Researcher: Which surface of the target does this binder cover?

Modeller: A largely helical face of the 18 kDa light chain of flagellar outer arm dynein from Chlamydomonas reinhardtii, along with loops near both ends of its chain. The structures are computed, and every verdict on binding is a prediction from a modelled interface rather than a measurement.

Researcher: Here is the target sequence: MAAKVDIFAANLPNLTDEEMDMCRKAFAMFDKDGSGTIDTKELRTALSALGQNPTEEDMFVMISQVDQDGSRCIEFKEFVRVIQINKQMSAKDADEADTLDAFVALGGNLDKTGRILVDKLRSICEEFELTVNVDRLVKDADRDLNGFLSYDEFRALLS

The starting design is a 74-residue minibinder: SEEAMRRLRRRFARALRSLPEDADVETARDLAMRVPPREIRETGLSREEVVRILEEHGQLVLFLRRLARERRQQ

The two are predicted to dock like this:
């Protein structure tokens, strides 16, 4: 039954053999009693040992996904899943490039100046038959209702 | 709560951005239909409303990613 698979985990990036070895070493460093688990409060320190520095909000989200029973104990397979989630979250540079290129495609500038027309966004969504209510989505981002989105408003819309 | 819905939407959008470049906008609905009930309950919204929000947002995210990448290839 495919319905039991966690769809948010289905597209997590695979780790290389070298990355997996680093995970094993970091986990062993904090599994002091050899129980096969580490405490959730040690998770940030373990991630820092691998060169990762997620925000506090990102930490909350990651812990909530792997410590579903509230035990505060994280097994190795859950630790690996946290690393995979964080690697996905750290793809911000690729996401920013896509956002900027879409902004430019809709009439903005590469230096993030300028504005894009909400009417153009609506037209493109209609042309491609998307089931999107552009006016509802834009209302939260463009409170002035002037028919334009700045780069920051456009970025917020996509987040 | 509203905070739970924001967290869910952010994670959903990030999951969609990890898909292959040729993933179509219909994939957004398929993934939105698979949100676990626990995450729905945390939002305080109906399943139908959560799915609608995620599908609409996800379709836009996937479409605009494709548009950006096509323009880069010119």
């Amino acid at each position: 039954m495919a319905a039991k698979v966690d769809i948010f985990a289905a597209n997590l990036p695979n780790l290389t053999d070298e990355e997996m070895d680093m995970c094993r070493k970091a986990f062993a460093m904090f599994d002091k009693d050899g129980s096969g688990t580490i405490d959730t409060k040690e998770l940030r320190t373990a991630l820092s040992a691998l060169g990762q520095n997620p925000t506090e909000e990102d930490m909350f989200v990651m812990i909530s996904q792997v410590d579903q029973d509230g035990s505060r104990c994280i097994e190795f397979k859950e630790f690996v899943r946290v690393i995979q989630i964080n690697k996905q979250m750290s793809a911000k540079d690729a996401d920013e490039a896509d956002t900027l290129d879409a902004f430019v495609a809709l009439g903005g500038n590469l230096d993030k100046t300028g504005r894009i027309l909400v009417d153009k966004l609506r037209s493109i969504c209609e042309e491609f038959e998307l089931t999107v209510n552009v006016d509802r989505l834009v209302k939260d981002a463009d409170r002035d209702l002037n028919g334009f989105l700045s780069y920051d408003e456009f970025r917020a819309l996509l987040s | 709560s509203e905070e739970a819905m924001r967290r869910l939407r952010r994670r959903f959008a990030r999951a969609l951005r990890s898909l292959p470049e040729d993933a179509d906008v219909e994939t957004a609905r398929d993934l939105a239909m698979r949100v676990p009930p626990r995450e729905i309950r945390e939002t305080g919204l109906s399943r139908e409303e959560v799915v609608r929000i995620l599908e609409e947002h996800g379709q836009l995210v996937l479409f605009l990613r494709r548009l950006a990448r096509e323009r880069r290839q010119q």

The first step pairs Arg17His with Arg72His. Binder Arg17, in helix 1, forms a salt bridge with target Asp95 and hydrogen-bonds to the backbone of Leu158. Binder Arg72, in helix 4, bridges to target Asp98 and Asp101. Would the pair be a step backward?

Modeller: Yes, predicted binding worsens. Neither histidine can be placed reliably. Histidine is shorter and mostly neutral, so lost charge pairing is a plausible cause, though this step cannot separate the edits. The starting design remains the incumbent, the best so far.

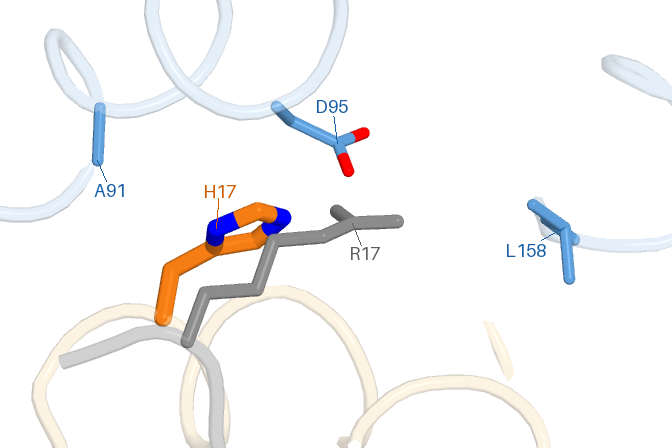
Arg17His with target Ala91, Asp95 and Leu158, showing the old side chain in gray, the new one in orange and target residues in blue. Only one of the repeated predictions is pictured each time, with dashes for its possible hydrogen bonds; some don't hold up in repeat predictions, and the text doesn't count them.

Researcher: Binder Pro36 sits in a loop against target Phe8. Is binding better after Pro36Ile, or not?

Modeller: Not better; the prediction is about unchanged, so proline stays. Isoleucine finds no lasting contact and the binder shifts. Its Leu8 and Val35 leave target Phe8 while its Arg10 pairs with target Glu57, so losses and gains may cancel.

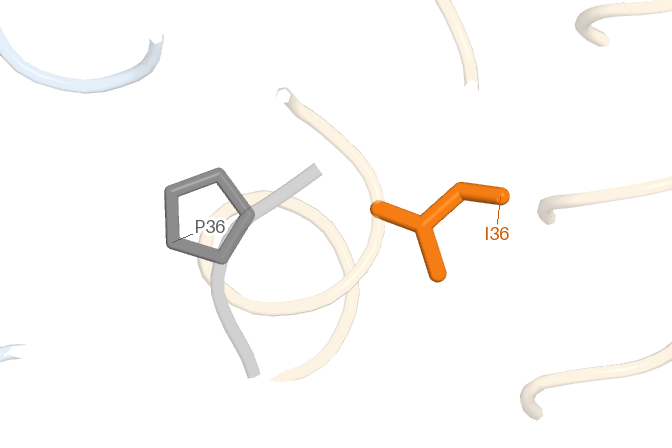
Pro36Ile, with the old binder laid onto the new pose and no target residue near enough to draw.

Researcher: Binder Leu64, in helix 4, rests against target Phe154 and Leu158. How would binding shift with Leu64Arg?

Modeller: It is predicted to strengthen, and the edit is kept. Arginine still touches target Leu158, reaches Asp98, forms a salt bridge with Asp95 and hydrogen-bonds to Thr99. It probably suits this border between greasy and acidic surfaces because it has a hydrocarbon stem and a charged tip.

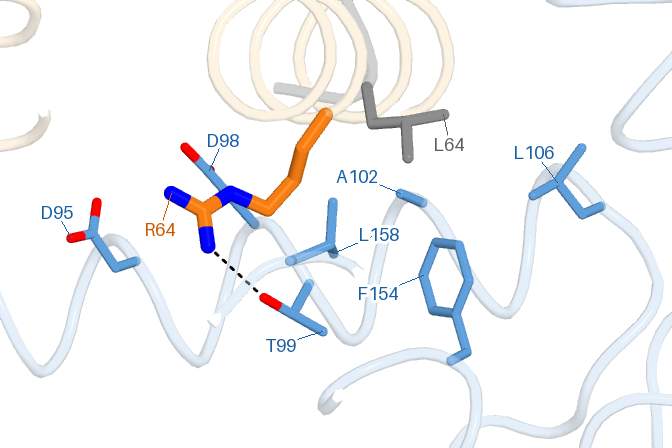
Leu64Arg among target residues including Asp95, Asp98, Thr99, Phe154 and Leu158.

Researcher: On this new incumbent, binder Pro36 still touches target Phe8. Quick sanity check on Pro36Ile: gain, loss, or wash?

Modeller: A predicted loss, so it is dropped. Isoleucine again holds no steady contact, and binder Arg17 leaves target Ala91. Proline may help shape the loop against target Phe8, with the cost of replacing it depending on how the rest of the binder settles.

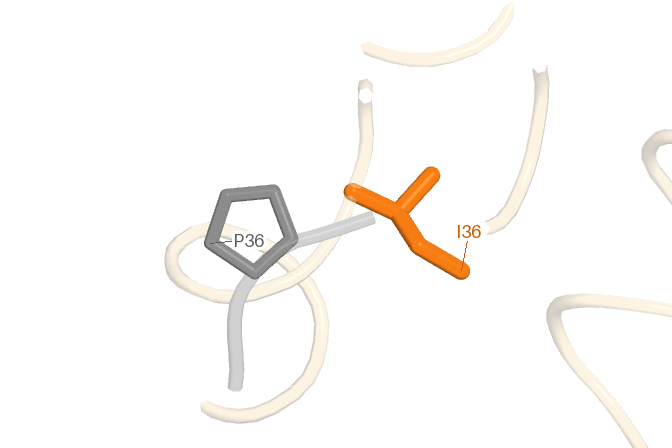
Pro36Ile, with the previous binder superimposed on the new pose and no target residue within drawing range.

Researcher: Binder Phe63, in helix 4, sits among target Leu121, Ile124, Cys125, Phe128 and Leu130. Is Phe63Met a gain-of-affinity edit?

Modeller: Yes, predicted affinity improves greatly, and it joins the incumbent. Methionine gives up target Cys125, keeps the other neighbours and reaches Phe154. Its flexible chain probably fits this hydrophobic pocket better than a rigid ring does.

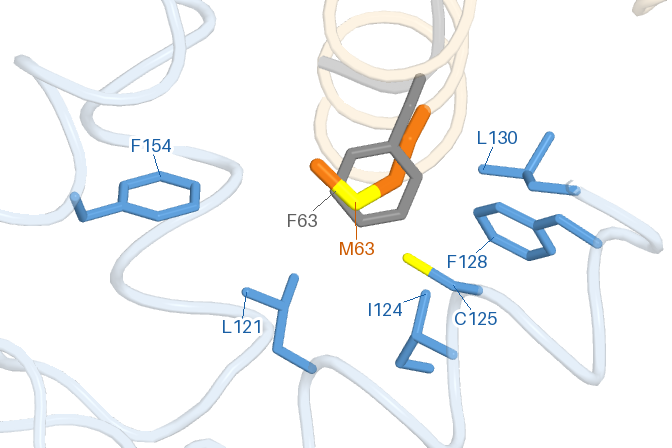
Phe63Met with target Leu121, Ile124, Cys125, Phe128, Leu130 and Phe154.

Researcher: Binder Arg34, in helix 2, has no regular partner on the target. Is the Arg34Glu variant better, worse, or the same as the incumbent?

Modeller: About the same in the prediction, and it is not kept. Glutamate only grazes target Ile7 and Phe8, which suggests that charge matters little at this fringe.

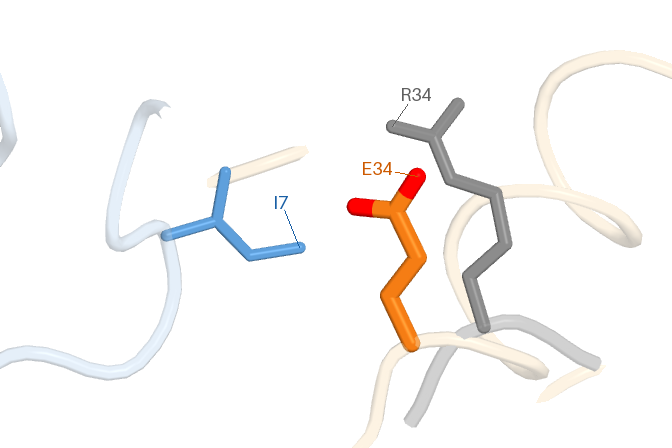
Arg34Glu beside target Ile7.

Researcher: Binder His57, in helix 4, lies against target Leu158 and Ser159. Would His57Phe be a step backward?

Modeller: No, a predicted step forward, and it is retained. Phenylalanine touches the same residues at the target's C-terminus. A larger, less polar ring may cover the leucine better, though the contacts alone do not explain the gain.

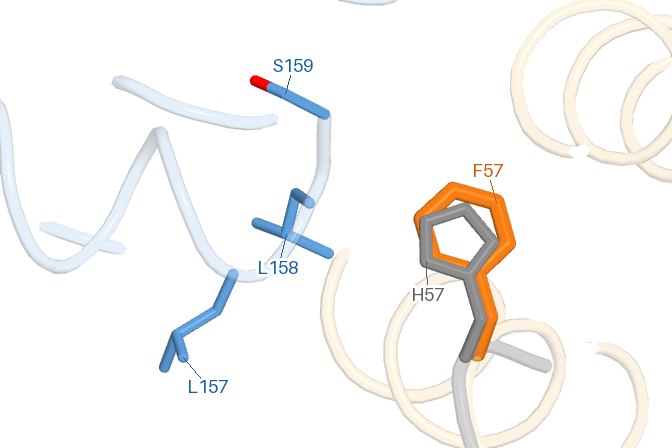
His57Phe with target Leu157, Leu158 and Ser159.

Researcher: Binder Glu39, in helix 3, just brushes target Phe8. Is binding better after Glu39Phe, or not?

Modeller: Not better; computed binding is essentially level, so glutamate stays. The new ring does settle against target Phe8, but other binder residues already cover that side chain, so more packing may add little.

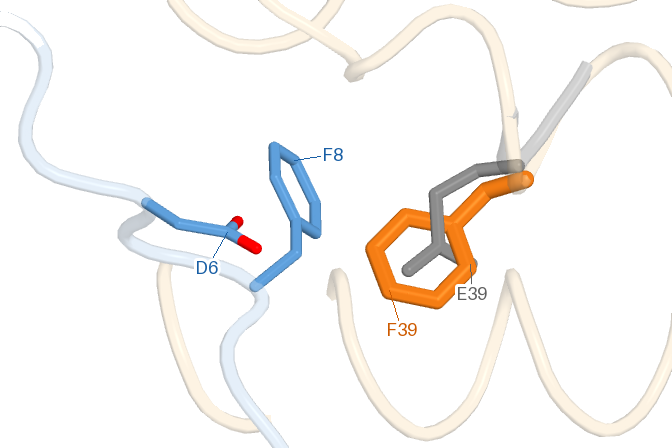
Glu39Phe near target Asp6 and Phe8, with the old binder overlaid on the new pose.

Researcher: Binder Arg34 still lacks a steady contact, while Arg71, in helix 4, touches target Val104 and forms a salt bridge with Asp101. How would binding shift with Arg34Glu and Arg71Tyr together?

Modeller: It is expected to stay about where it is, and the pair is set aside. Glutamate meets target Ala2 and Val5. Tyrosine lies against target Asp101, Val104 and Ala105, where added packing may offset the lost salt bridge.

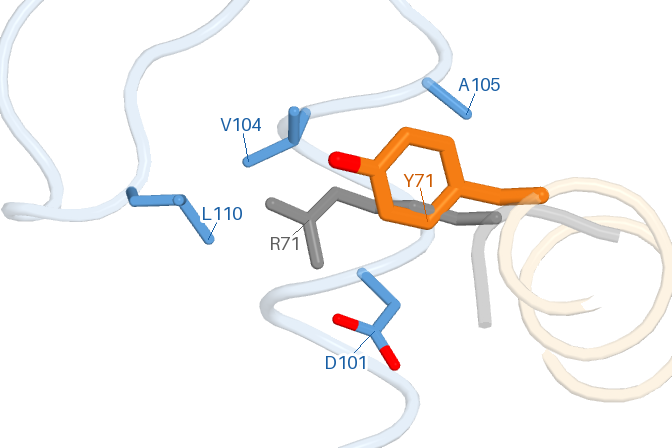
Arg71Tyr with target Asp101, Val104, Ala105 and Leu110.

Researcher: Binder Arg17 now runs along target Ala91 and Ala94 and bridges to Asp95 and Asp98. Quick check on Arg17Tyr: gain, loss, or wash?

Modeller: A large predicted loss, so arginine stays. Tyrosine touches only target Asp95, without the salt bridges, and binder Glu56 also loses its bridge to target Arg136. Like the earlier histidine, it probably lacks the charge this acidic patch calls for.

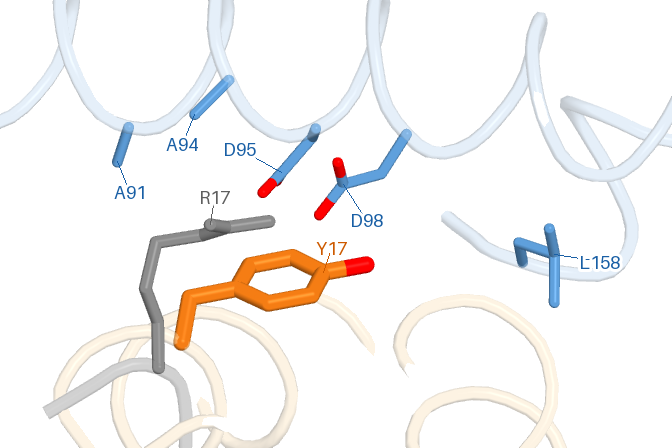
Arg17Tyr with target Ala91, Ala94, Asp95, Asp98 and Leu158.

Researcher: Binder Arg66, in helix 4, leans on target Phe128. Does Arg66Val gain affinity?

Modeller: No, predicted affinity falls sharply, and the edit is discarded. Valine's placement is too uncertain for contacts to explain why. A short, branched side chain might fail to reach the ring, and valine is also less comfortable in a helix.

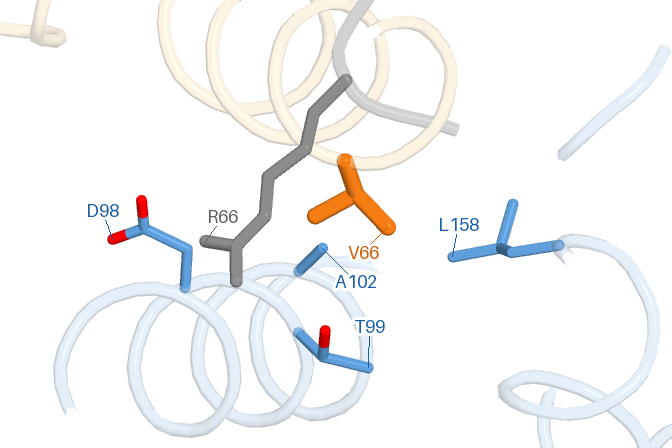
Arg66Val with target Asp98, Thr99, Ala102 and Leu158, the old binder laid onto the new pose.

Researcher: Binder Arg72 still bridges to target Asp98 and Asp101. Is Arg72His alone better, worse, or the same as the incumbent?

Modeller: Far worse in the prediction, so the incumbent stands. No dependable position emerges for histidine. With the edit isolated, the likeliest reading is that this position needs arginine's reach and charge.

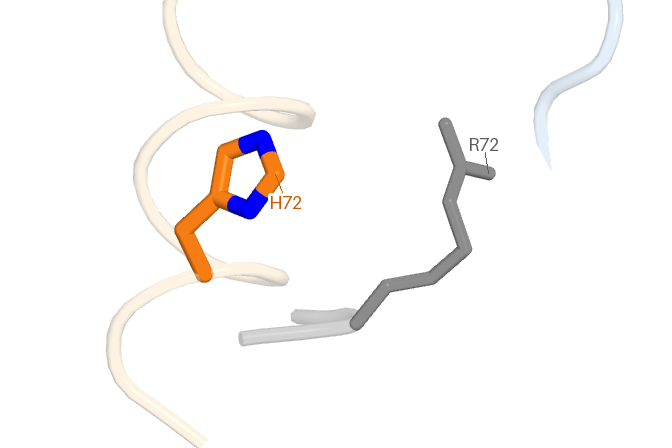
Arg72His, with the old binder overlaid on the new pose and no target residue close enough to show.

Researcher: Binder Arg64 bridges to target Asp95, hydrogen-bonds to Thr99 and touches Asp98, Ala102 and Leu158. Would Arg64Met be a step backward?

Modeller: Yes, predicted binding worsens slightly, and arginine remains. Methionine keeps most of the packing but loses target Asp95 and the hydrogen bond. Taken with leucine's result, this suggests that a long side chain does much of the work and the charged tip adds something more.

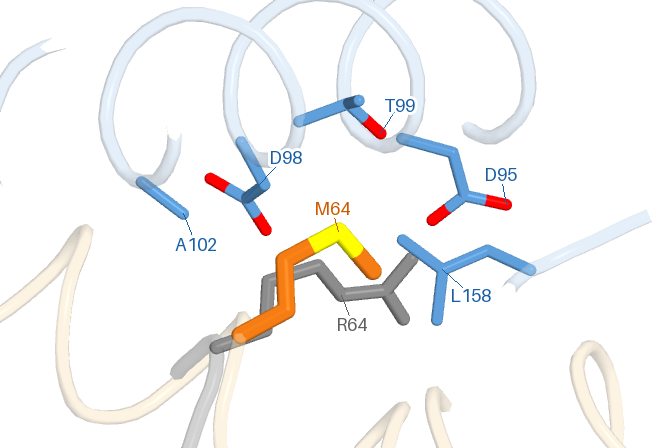
Arg64Met with target Asp95, Asp98, Thr99, Ala102 and Leu158.

Researcher: Binder Leu19, in a loop, has no stable target contact, and binder Arg71 still pairs with target Asp101 and touches Val104. Is binding better after Leu19Tyr with Arg71Tyr, or not?

Modeller: Slightly better, as modelled, and both are kept. Binder Tyr19 makes no steady contact either, while Tyr71 again trades the salt bridge for packing that extends to target Ala105. Neither edit appears alone, and Arg71Tyr gave no gain alongside Arg34Glu, so the source of the improvement is unresolved.

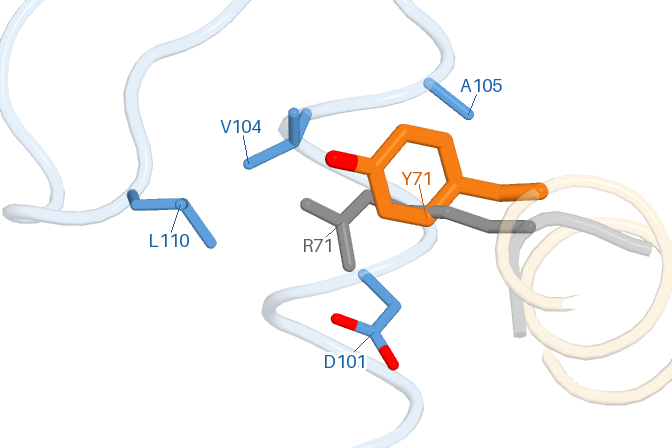
Arg71Tyr beside target Asp101, Val104, Ala105 and Leu110.

Researcher: Which design is best overall?

Modeller: The one carrying Leu19Tyr, His57Phe, Phe63Met, Leu64Arg and Arg71Tyr. It is predicted to bind far better than the start, with a confidently modelled interface. Its sequence is: SEEAMRRLRRRFARALRSYPEDADVETARDLAMRVPPREIRETGLSREEVVRILEEFGQLVLMRRRLAREYRQQ

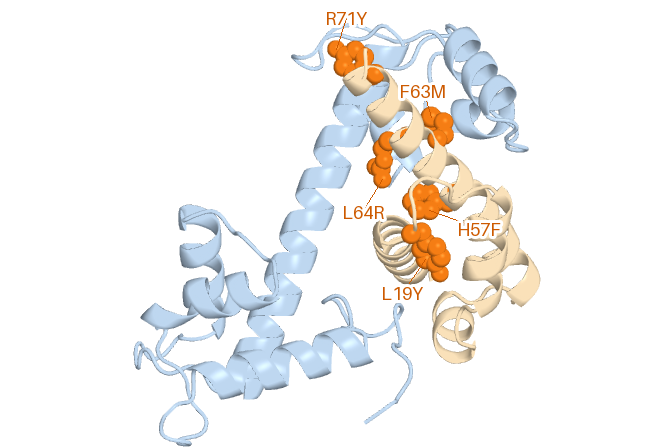
The whole final complex, with the target pale blue, the binder pale orange and side chains that differ from the start as orange spheres.

Researcher: What does this target want from a binder?

Modeller: The predictions favor an interface carried mainly by binder helix 4, with hydrophobic side chains that fit: flexible Met63 in the pocket lined by target Leu121, Phe128 and Leu130, and aromatic Phe57 against target Leu158. They also favor arginines at binder positions 17, 64 and 72, facing the acidic strip of target Asp95, Asp98 and Asp101, and the long side chain of binder Arg66 against target Phe128. Binder position 71 appears to accept arginine or tyrosine.

They disfavor removing the charge at binder positions 17, 64 or 72, or shortening position 66 to valine, and they lean toward keeping Pro36 against target Phe8. Reversing the charge at binder position 34 or adding a ring at 39 brings no predicted benefit, even where a new contact appears.